A nanobody against a Kazal-like domain, one substitution at a time

Y39 is the residue that gives this site its character: an aromatic side chain on a loop of the target, with E37 and I38 just before it and P41 just after. Beside it run the strand residues K48, T49 and Y50, then S51, while K68 adds a positive charge near the end of the chain. The target is a Kazal-like domain-containing protein from a Marinimicrobia bacterium, and the binder is a nanobody. Every structure and every outcome described here was computed; nothing was measured in a laboratory. Residues in both chains are numbered sequentially along the sequences shown.

Target sequence: MKRLCLISILLFVFACDDEDKKNCIDESKISDEQCIEIYDPVCGCDEKTYSNYCFAEKAGVTEWTKGKCN

Starting nanobody sequence: QVQLQESGGGLVQPGGSLRLSCTASESIGYFAAMGWYRQISGKERELVARIITYNGELDYSDSVKGRFTITRDNTKNTVYLQMNSLKRGDTAVYYCNAEVSRGGYLEDIWGQGTQVTVSS

A model of the two together, with the target as the first chain:
């Protein structure tokens, strides 16, 4: 499938696109949570460096690794 | 816009000492971290020393531990790098760095760099 995973062409394309974007940032998890300013950087699946995991979670990021992004 | 101004670089003999200074245009108490990186010719920029603002924790690269000391003076918005027992391998451009938290992201702010040359 292609052009972005078409179902026949159109359906698969839209579904795959939406699933990929939804998987890194889950907008339903974006919050106003107050985070302690602890320095423990993480690199989100969105390729942004967050001050710590709490800020990544607050932004809706679903996966991250320890350390700054490259 | 945060600005960083370095000073203190120069030419020094092996075994000598230099002190680098970096003054920020805003209070350094609001940064997540400040520190020094260096770029040895032909290599990627690497961490030298970092001070973490919240708890004062210090990170040093293994190559400088015991020889270099990072300190800060919040009243002068300045961080210092005291470099002792300098070796020819310490020759590099040294960059001041500030890590600023903006909306939970860390952004790097860099100075323009100051050359340190260790040569007899």
């Amino acid at each position: 499938m292609k052009r972005l995973c078409l179902i026949s062409i159109l359906l698969f394309v839209f579904a795959c696109d939406d699933e990929d974007k939804k998987n890194c940032i889950d907008e339903s998890k974006i919050s106003d949570e107050q985070c302690i300013e602890i320095y423990d950087p993480v690199c989100g699946c969105d390729e942004k460096t967050y001050s710590n995991y709490c800020f990544a979670e607050k932004a809706g990021v679903t996966e991250w690794t320890k350390g700054k992004c490259n | 816009q945060v600005q960083l101004q370095e000073s203190g670089g120069g030419l020094v003999q092996p075994g000598g000492s230099l002190r680098l200074s970096c003054t920020a245009s805003e209070s350094i108490g609001y940064f997540a971290a400040m520190g020094w990186y260096r770029q040895i010719s032909g290599k990627e920029r690497e961490l030298v020393a970092r001070i973490i603002t919240y708890n004062g924790e210090l990170d040093y690269s293994d190559s400088v531990k015991g020889r270099f000391t990072i300190t800060r003076d919040n009243t002068k918005n300045t961080v210092y790098l005291q470099m002792n027992s300098l070796k020819r391998g310490d020759t590099a451009v040294y960059y001041c760095n500030a890590e600023v938290s903006r909306g939970g992201y860390l952004e790097d702010i860099w100075g323009q760099g100051t050359q340190v040359t260790v040569s007899s």

In the starting model, the nanobody's A33 (CDR1) and I52 (CDR2) rest against the target's Y39, and R50 hydrogen-bonds to it. The rest of the interface belongs to CDR3. E99 contacts Y39, hydrogen-bonds to it and forms a salt bridge with K68, which D108 also reaches. S101 hydrogen-bonds to S51, G104 pairs with S51 through its backbone, Y105 lies against K48 and Y50, and L106 covers Y39, P41, T49 and S51 while its backbone pairs with T49. Each candidate below was built from the best design so far and compared with it.

The first candidate carried D to Y at position 108, near the end of CDR3. Its predicted affinity was lower, so the starting design remained the best. D108 had formed a salt bridge with the target's K68. Tyrosine has no negative charge to offer that lysine, which probably explains the loss, though the model of the variant was too uncertain to show where Y108 would go.

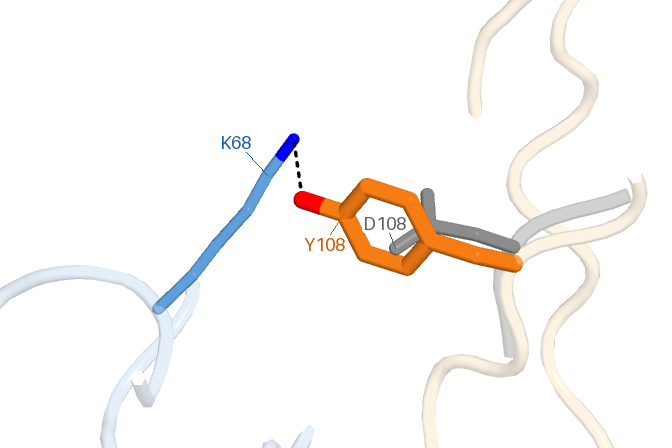
D to Y at position 108 of the nanobody, with the old side chain in gray, the new one in orange and the target's K68 in blue. Each close-up shows one of several predicted models, with close polar atoms joined by dashes; the description keeps to bonds found in a majority of the models.

Next came G to A at position 104, also in CDR3. By the score it was level with the starting design, which was kept. G104 had paired with the target's S51 through its backbone. In the variant those hydrogen bonds were gone, as were the one from S101 to S51 and the contact of L106 with P41, but A104 now touched Y50. The small nonpolar contact may have offset what was lost.

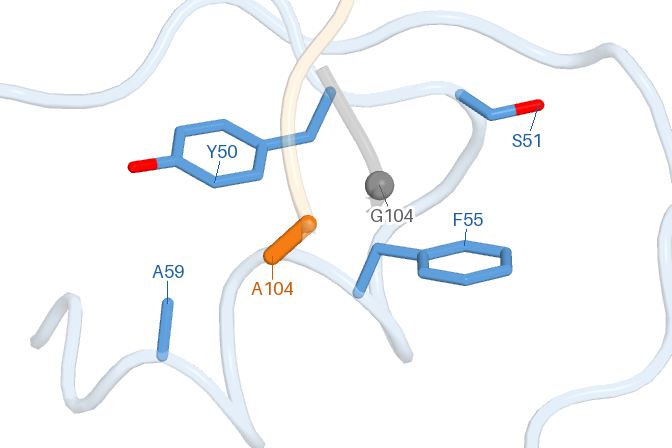
G to A at position 104, shown with the target's Y50, S51, F55 and A59.

The third candidate combined four substitutions: A to Y at position 33, I to L at position 52, E to L at position 99 and G to W at position 104. It was inferior by the score and was not carried forward. The first three positions had all touched the target's Y39, E99 had also bridged to K68, and G104 had paired with S51. Leucine cannot replace the charge of E99, and tryptophan is far bulkier than glycine, so either could have hurt. The four were never separated, and the model gave no reliable placement for any of them.

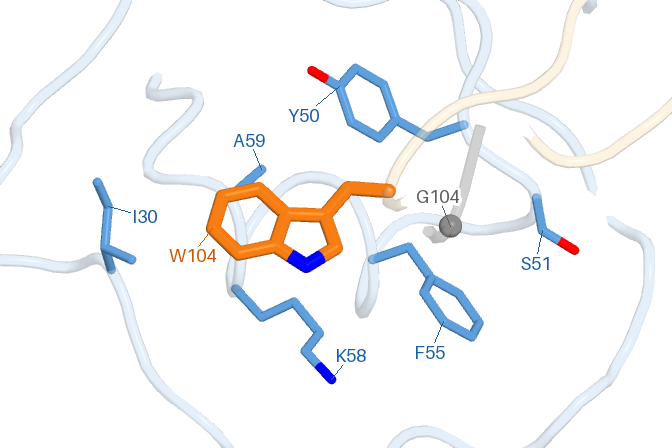
G to W at position 104, with the target's I30, Y50, S51, F55, K58 and A59.

Another group of four followed: A to F at position 32, E to Y at position 99, Y to S at position 105 and L to S at position 106. Predicted affinity was much lower, and the starting design stood. A32, in CDR1, had only grazed Y39, but the three CDR3 residues had carried much of the interface: E99 at Y39 and K68, Y105 at K48 and Y50, L106 across Y39, P41, T49 and S51. Small, polar serines would be expected to cover far less nonpolar surface than tyrosine and leucine. How the blame divides among the four is unknown.

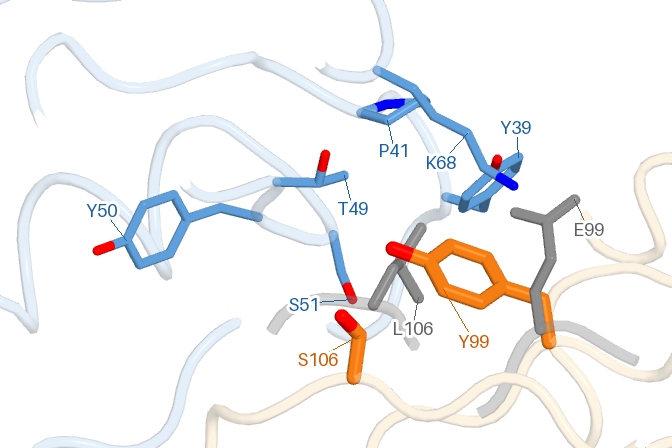
L to S at position 106 and E to Y at position 99, with the target's Y39, P41, T49, Y50, S51 and K68.

Position 105 was then changed by itself, from Y to G. This candidate was inferior by the score, and the best design so far did not change. Y105 had lain against the target's K48 and Y50. Glycine has no side chain with which to make either contact, the likeliest reason for the drop, although the variant's own pose could not be trusted.

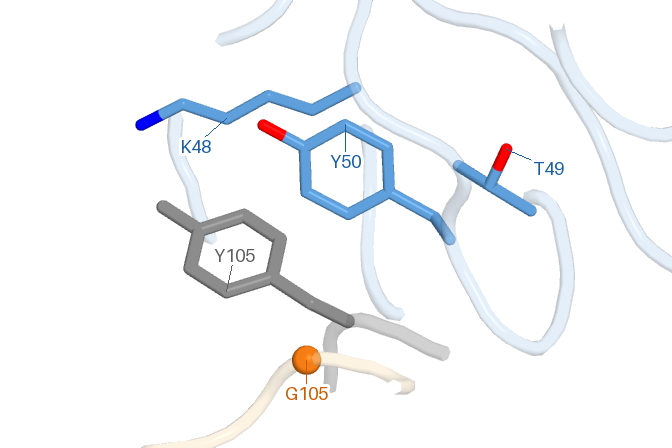
Y to G at position 105, laid onto the earlier design's pose, with the target's K48, T49 and Y50.

The sixth candidate changed I to R at position 28 and A to P at position 32 in CDR1, along with N to G at position 55 and L to T at position 58 in CDR2. Its predicted affinity was lower, and it was set aside. The contacts don't explain this well: A32 had only skimmed the target's Y39, and the other three had no lasting contact with the target. One possibility is that proline, which restricts the backbone, disturbed CDR1, but nothing here isolates it.

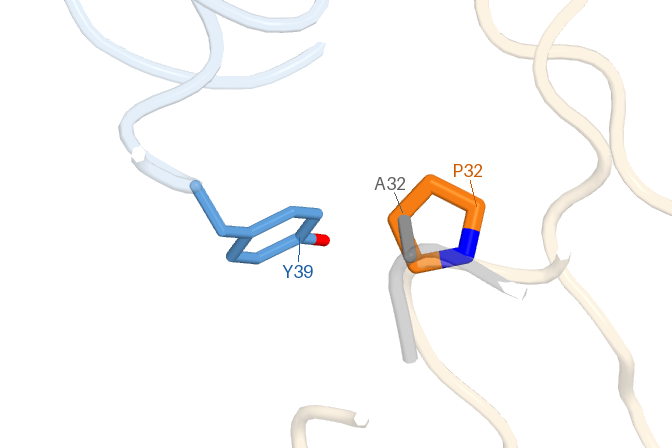
A to P at position 32, with the target's Y39.

A single substitution at position 99, E to V, came next. Predicted affinity fell by a wide margin, leaving the starting design in place. E99 had hydrogen-bonded to Y39, rested against it and formed a salt bridge with K68. Valine is nonpolar and uncharged, so it can provide neither the hydrogen bond nor the bridge. That fits the size of the loss, even without a dependable model of the variant.

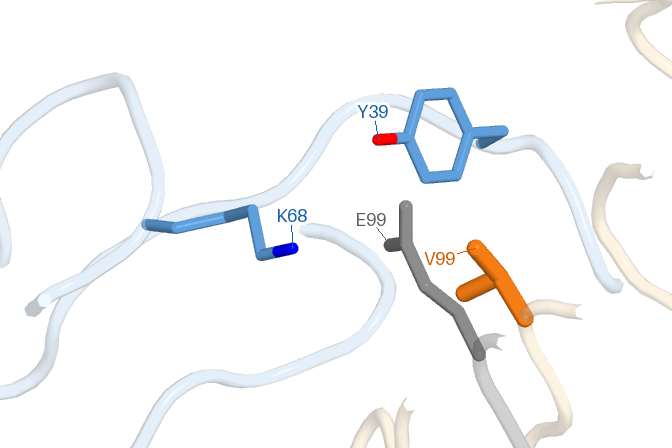
E to V at position 99, with the target's Y39 and K68.

In the eighth candidate, I became V at position 52 and Y became R at position 54, both in CDR2, while S became R at position 101 and Y became F at position 105 in CDR3. It was inferior by the score, and the starting design was retained. I52 had touched Y39, Y54 had brushed E37, S101 had hydrogen-bonded to S51, and Y105 had met K48 and Y50. Two added arginines bring positive charge to a site that already holds K48 and K68, a plausible handicap, but the changes were made together and the predicted pose was unclear.

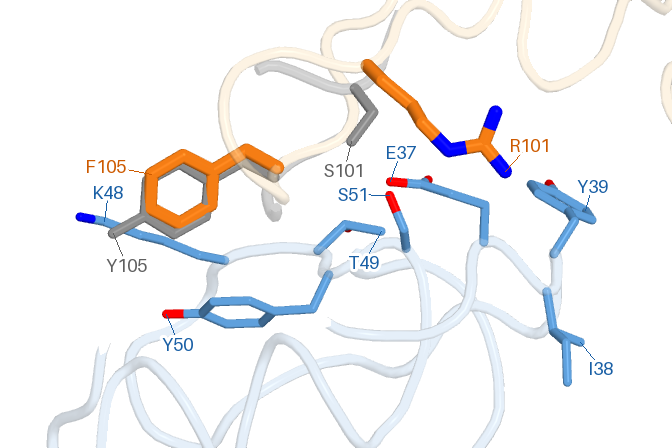
Y to F at position 105 and S to R at position 101, with the target's E37, I38, Y39, K48, T49, Y50 and S51.

The ninth candidate had one substitution, A to V at position 33 in CDR1. Predicted affinity was higher, and this became the best design so far. V33 still rested against the target's Y39, as A33 had, and its larger nonpolar side chain probably covers more of that ring. Elsewhere Y54 now contacted E37 and L106 reached Y50, while the hydrogen bonds from S101 and G104 to S51 disappeared from the model.

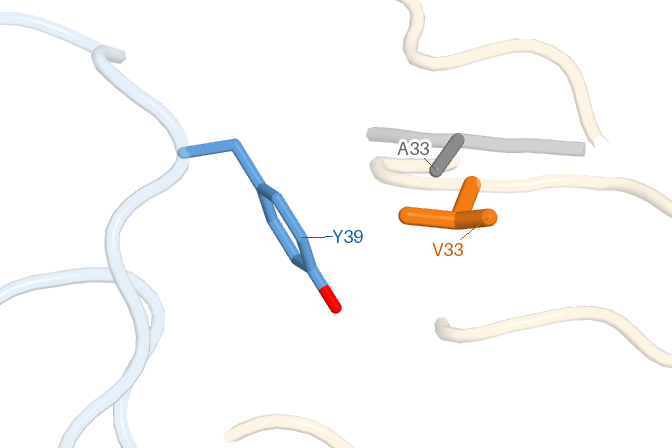
A to V at position 33, with the target's Y39.

On that V33 background, L was changed to F at position 106. The candidate was far inferior by the score, and the V33 design held its place. L106 had been nestled among Y39, T49, Y50 and S51, with its backbone paired to T49. Phenylalanine is also nonpolar but larger and more rigid, so a poor fit in this crowded spot is a reasonable inference. No trustworthy pose was available to confirm it.

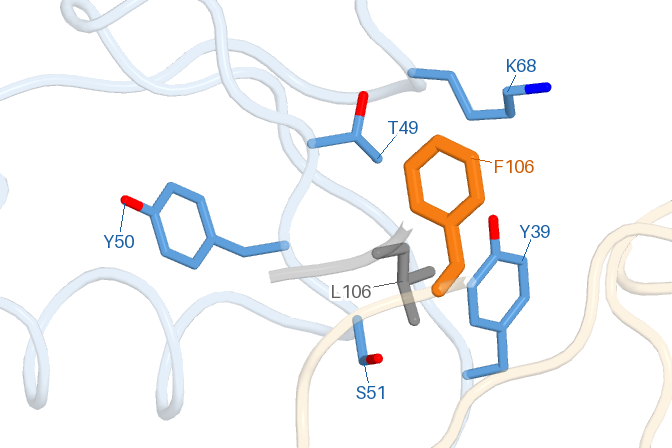
L to F at position 106, with the target's Y39, T49, Y50, S51 and K68.

Position 54, in CDR2, was tested with Y to W. Predicted affinity was much lower, and the V33 design was kept. Y54 had by then settled against the target's E37, I38 and Y39. Tryptophan preserves the aromatic character but adds bulk, which may not fit there; the uncertain model of the variant leaves that open.

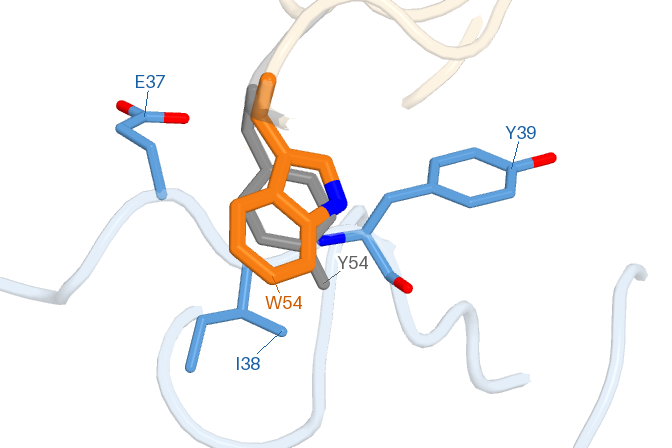
Y to W at position 54, with the target's E37, I38 and Y39.

E99 was revisited with the substitution E to Q. The result was again a large drop in predicted affinity, and the V33 design carried on. Glutamine is close to glutamate in size and can still hydrogen-bond, but it has no charge. Since E99 had bridged to K68 as well as contacting Y39, the missing negative charge is the most likely cause.

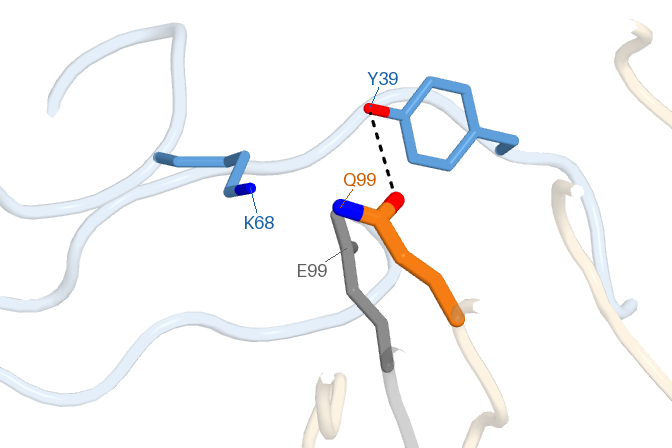
E to Q at position 99, with the target's Y39 and K68.

The thirteenth candidate changed Y to E at position 105. It was far superior by the score and became the best design so far, now with V33 and E105. The new side chain kept its contact with the target's K48 but gave up Y50. A negative charge beside a lysine should be favorable, which offers a simple reason. The hydrogen bond from S101 to S51 and the backbone pairing of G104 with S51 also returned.

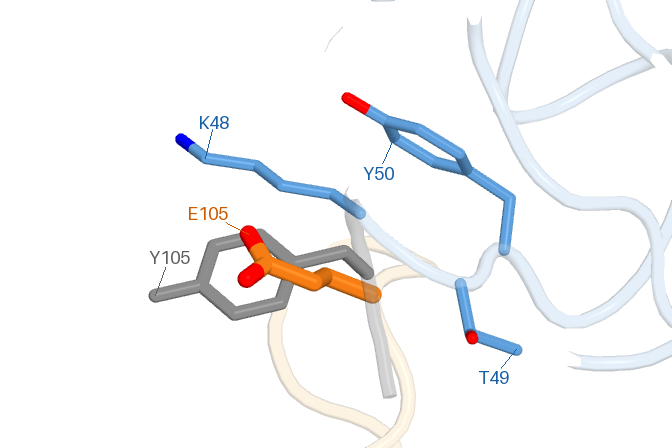
Y to E at position 105, with the target's K48, T49 and Y50.

G to S at position 29, in CDR1, was then tried alone. Predicted affinity was essentially unchanged, and the V33 and E105 design stayed in front. Neither G29 nor S29 had a lasting contact with the target, which is consistent with so small an effect.

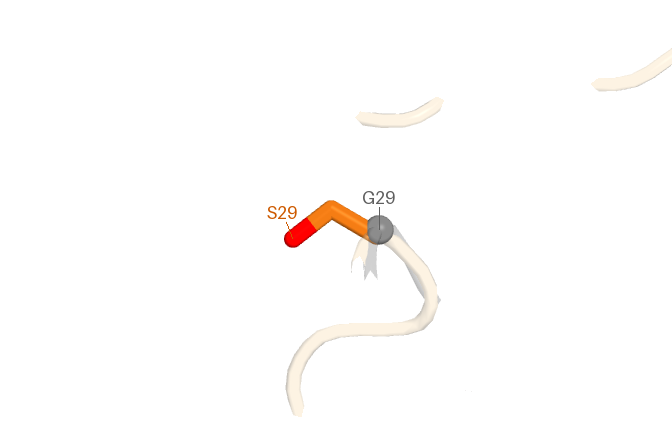
G to S at position 29, where no target residue is close enough to be drawn.

With E105 in place, the next substitution was E to R at the same position. Predicted affinity dropped sharply, and E105 was retained. R105 touched both K48 and Y50, more of the target than E105 had, and A32 gained a contact with Y39. Yet arginine sets a positive charge near the positive K48, and that repulsion probably outweighed the extra contact.

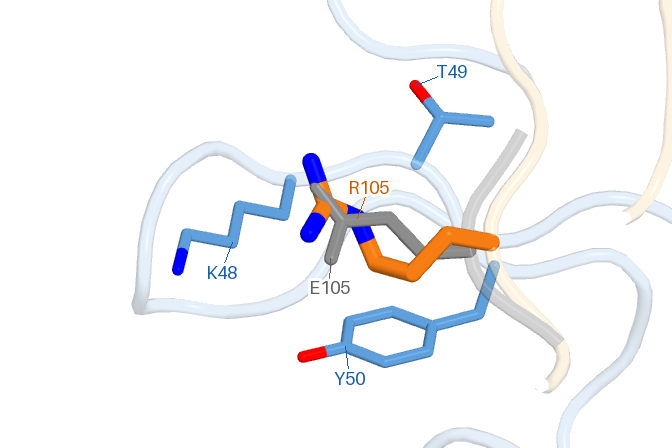
E to R at position 105, with the target's K48, T49 and Y50.

Four substitutions came together in the sixteenth candidate: G to S at position 29 and M to I at position 34 in CDR1, T to I at position 53 in CDR2, and E to I at position 105 in CDR3. It was superior by the score and became the best design so far, with all four carried forward alongside V33. Only position 105 touched the target: I105 lay against both K48 and Y50, where E105 had met K48 alone. A nonpolar side chain suits the ring of Y50, but the gain cannot be credited to I105 alone. S29 had made no difference by itself earlier, while I34 and I53 were never tested separately.

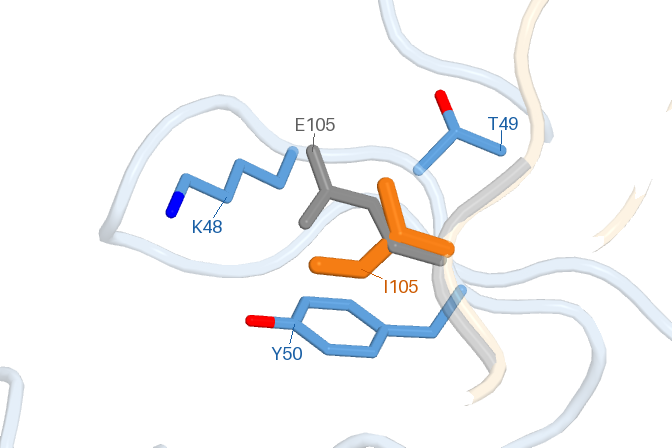
E to I at position 105, with the target's K48, T49 and Y50.

Position 52, in CDR2, was next changed from I to M. The candidate's predicted affinity was lower, so I52 stayed. Both side chains rested against the target's Y39, and the listed contacts therefore do not account for the drop. Methionine's greater flexibility may make it a less settled partner for the ring.

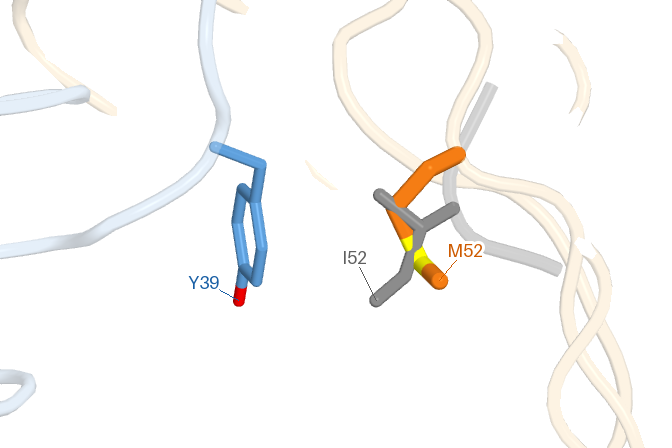
I to M at position 52, with the target's Y39.

G to D at position 56, also in CDR2, followed. By the score it was on a par with the best design so far, which did not change. Neither residue had a steady contact with the target, so the added negative charge seems to lie too far from the site to matter.

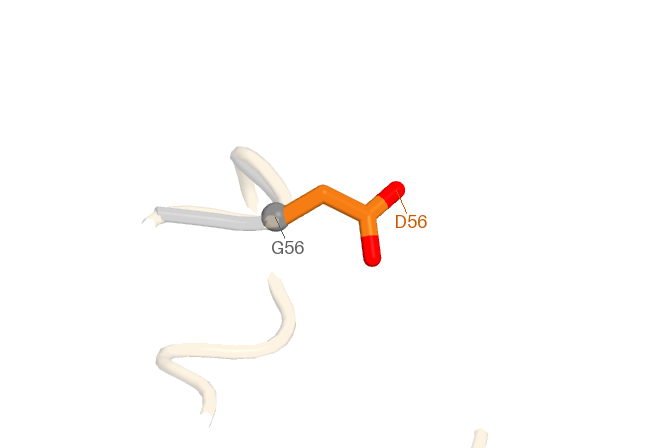
G to D at position 56, where no target residue is close enough to be drawn.

The nineteenth candidate changed V to A at position 33, I to V at position 34, Y to D at position 54 and S to N at position 101. Predicted affinity was about equal, and the existing best design was kept. A33 still touched Y39, but D54 only grazed E37 and Y39, and N101 had lost the hydrogen bond to S51. I105 no longer met K48, and G104 kept only part of its pairing with S51. Against that, the nanobody's Y37 gained a hydrogen bond to K68 and L106 a contact with P41. These gains and losses may roughly cancel, but no single change can be judged from the mixture.

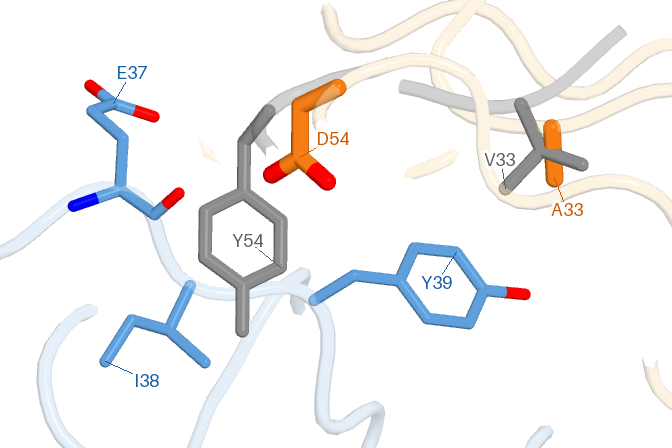
Y to D at position 54 and V to A at position 33, with the target's E37, I38 and Y39.

The best design overall was therefore the sixteenth candidate, which differs from the start by S29, V33, I34, I53 and I105. Its predicted affinity is far higher than the starting design's, and its modelled interface is a confident one.

Best nanobody sequence: QVQLQESGGGLVQPGGSLRLSCTASESISYFAVIGWYRQISGKERELVARIIIYNGELDYSDSVKGRFTITRDNTKNTVYLQMNSLKRGDTAVYYCNAEVSRGGILEDIWGQGTQVTVSS

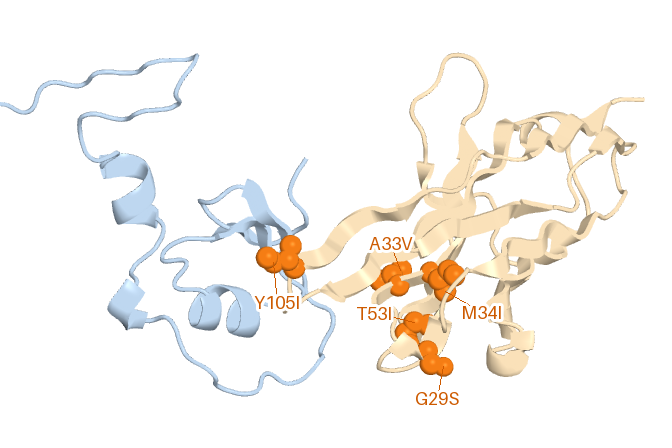
The whole complex, with the target in pale blue, the nanobody in pale orange and the side chains that differ from the start as orange spheres.

Taken together, the predictions favor a binder that surrounds the target's Y39 with compact nonpolar side chains and answers K68 with negative charge. At position 99 they favor glutamate: valine and glutamine each did much worse alone, and the groups containing leucine or tyrosine there also fell. Aspartate at position 108 plays a similar part toward K68, and its one replacement, tyrosine, cost predicted affinity.

Around Y39, isoleucine is favored at position 52, where methionine alone was worse and the groups with leucine or valine did poorly. Valine at position 33 improved on alanine when tested alone, although a later group that restored alanine came out even, so that preference is modest. Tyrosine suits position 54 and tryptophan does not; aspartate was tolerated within a group. At position 106, leucine is favored over the bulkier phenylalanine, and serine appeared only in a group that failed badly.

Position 105, facing K48 and Y50, was the most responsive. Glutamate was much better than tyrosine, and isoleucine arrived with a further gain shared among four changes. Glycine gives up the contact, and arginine puts like charge beside K48; both are best avoided. Next to S51, a small residue at position 104 is enough, since glycine and alanine scored alike, while tryptophan was seen only in a group that lost. Serine at position 101 can hydrogen-bond to S51, but its separate worth was never tested. Positions 29 and 56, away from the target, made no difference when changed alone, so the predictions favor spending effort on the residues that meet Y39, K48, Y50 and K68.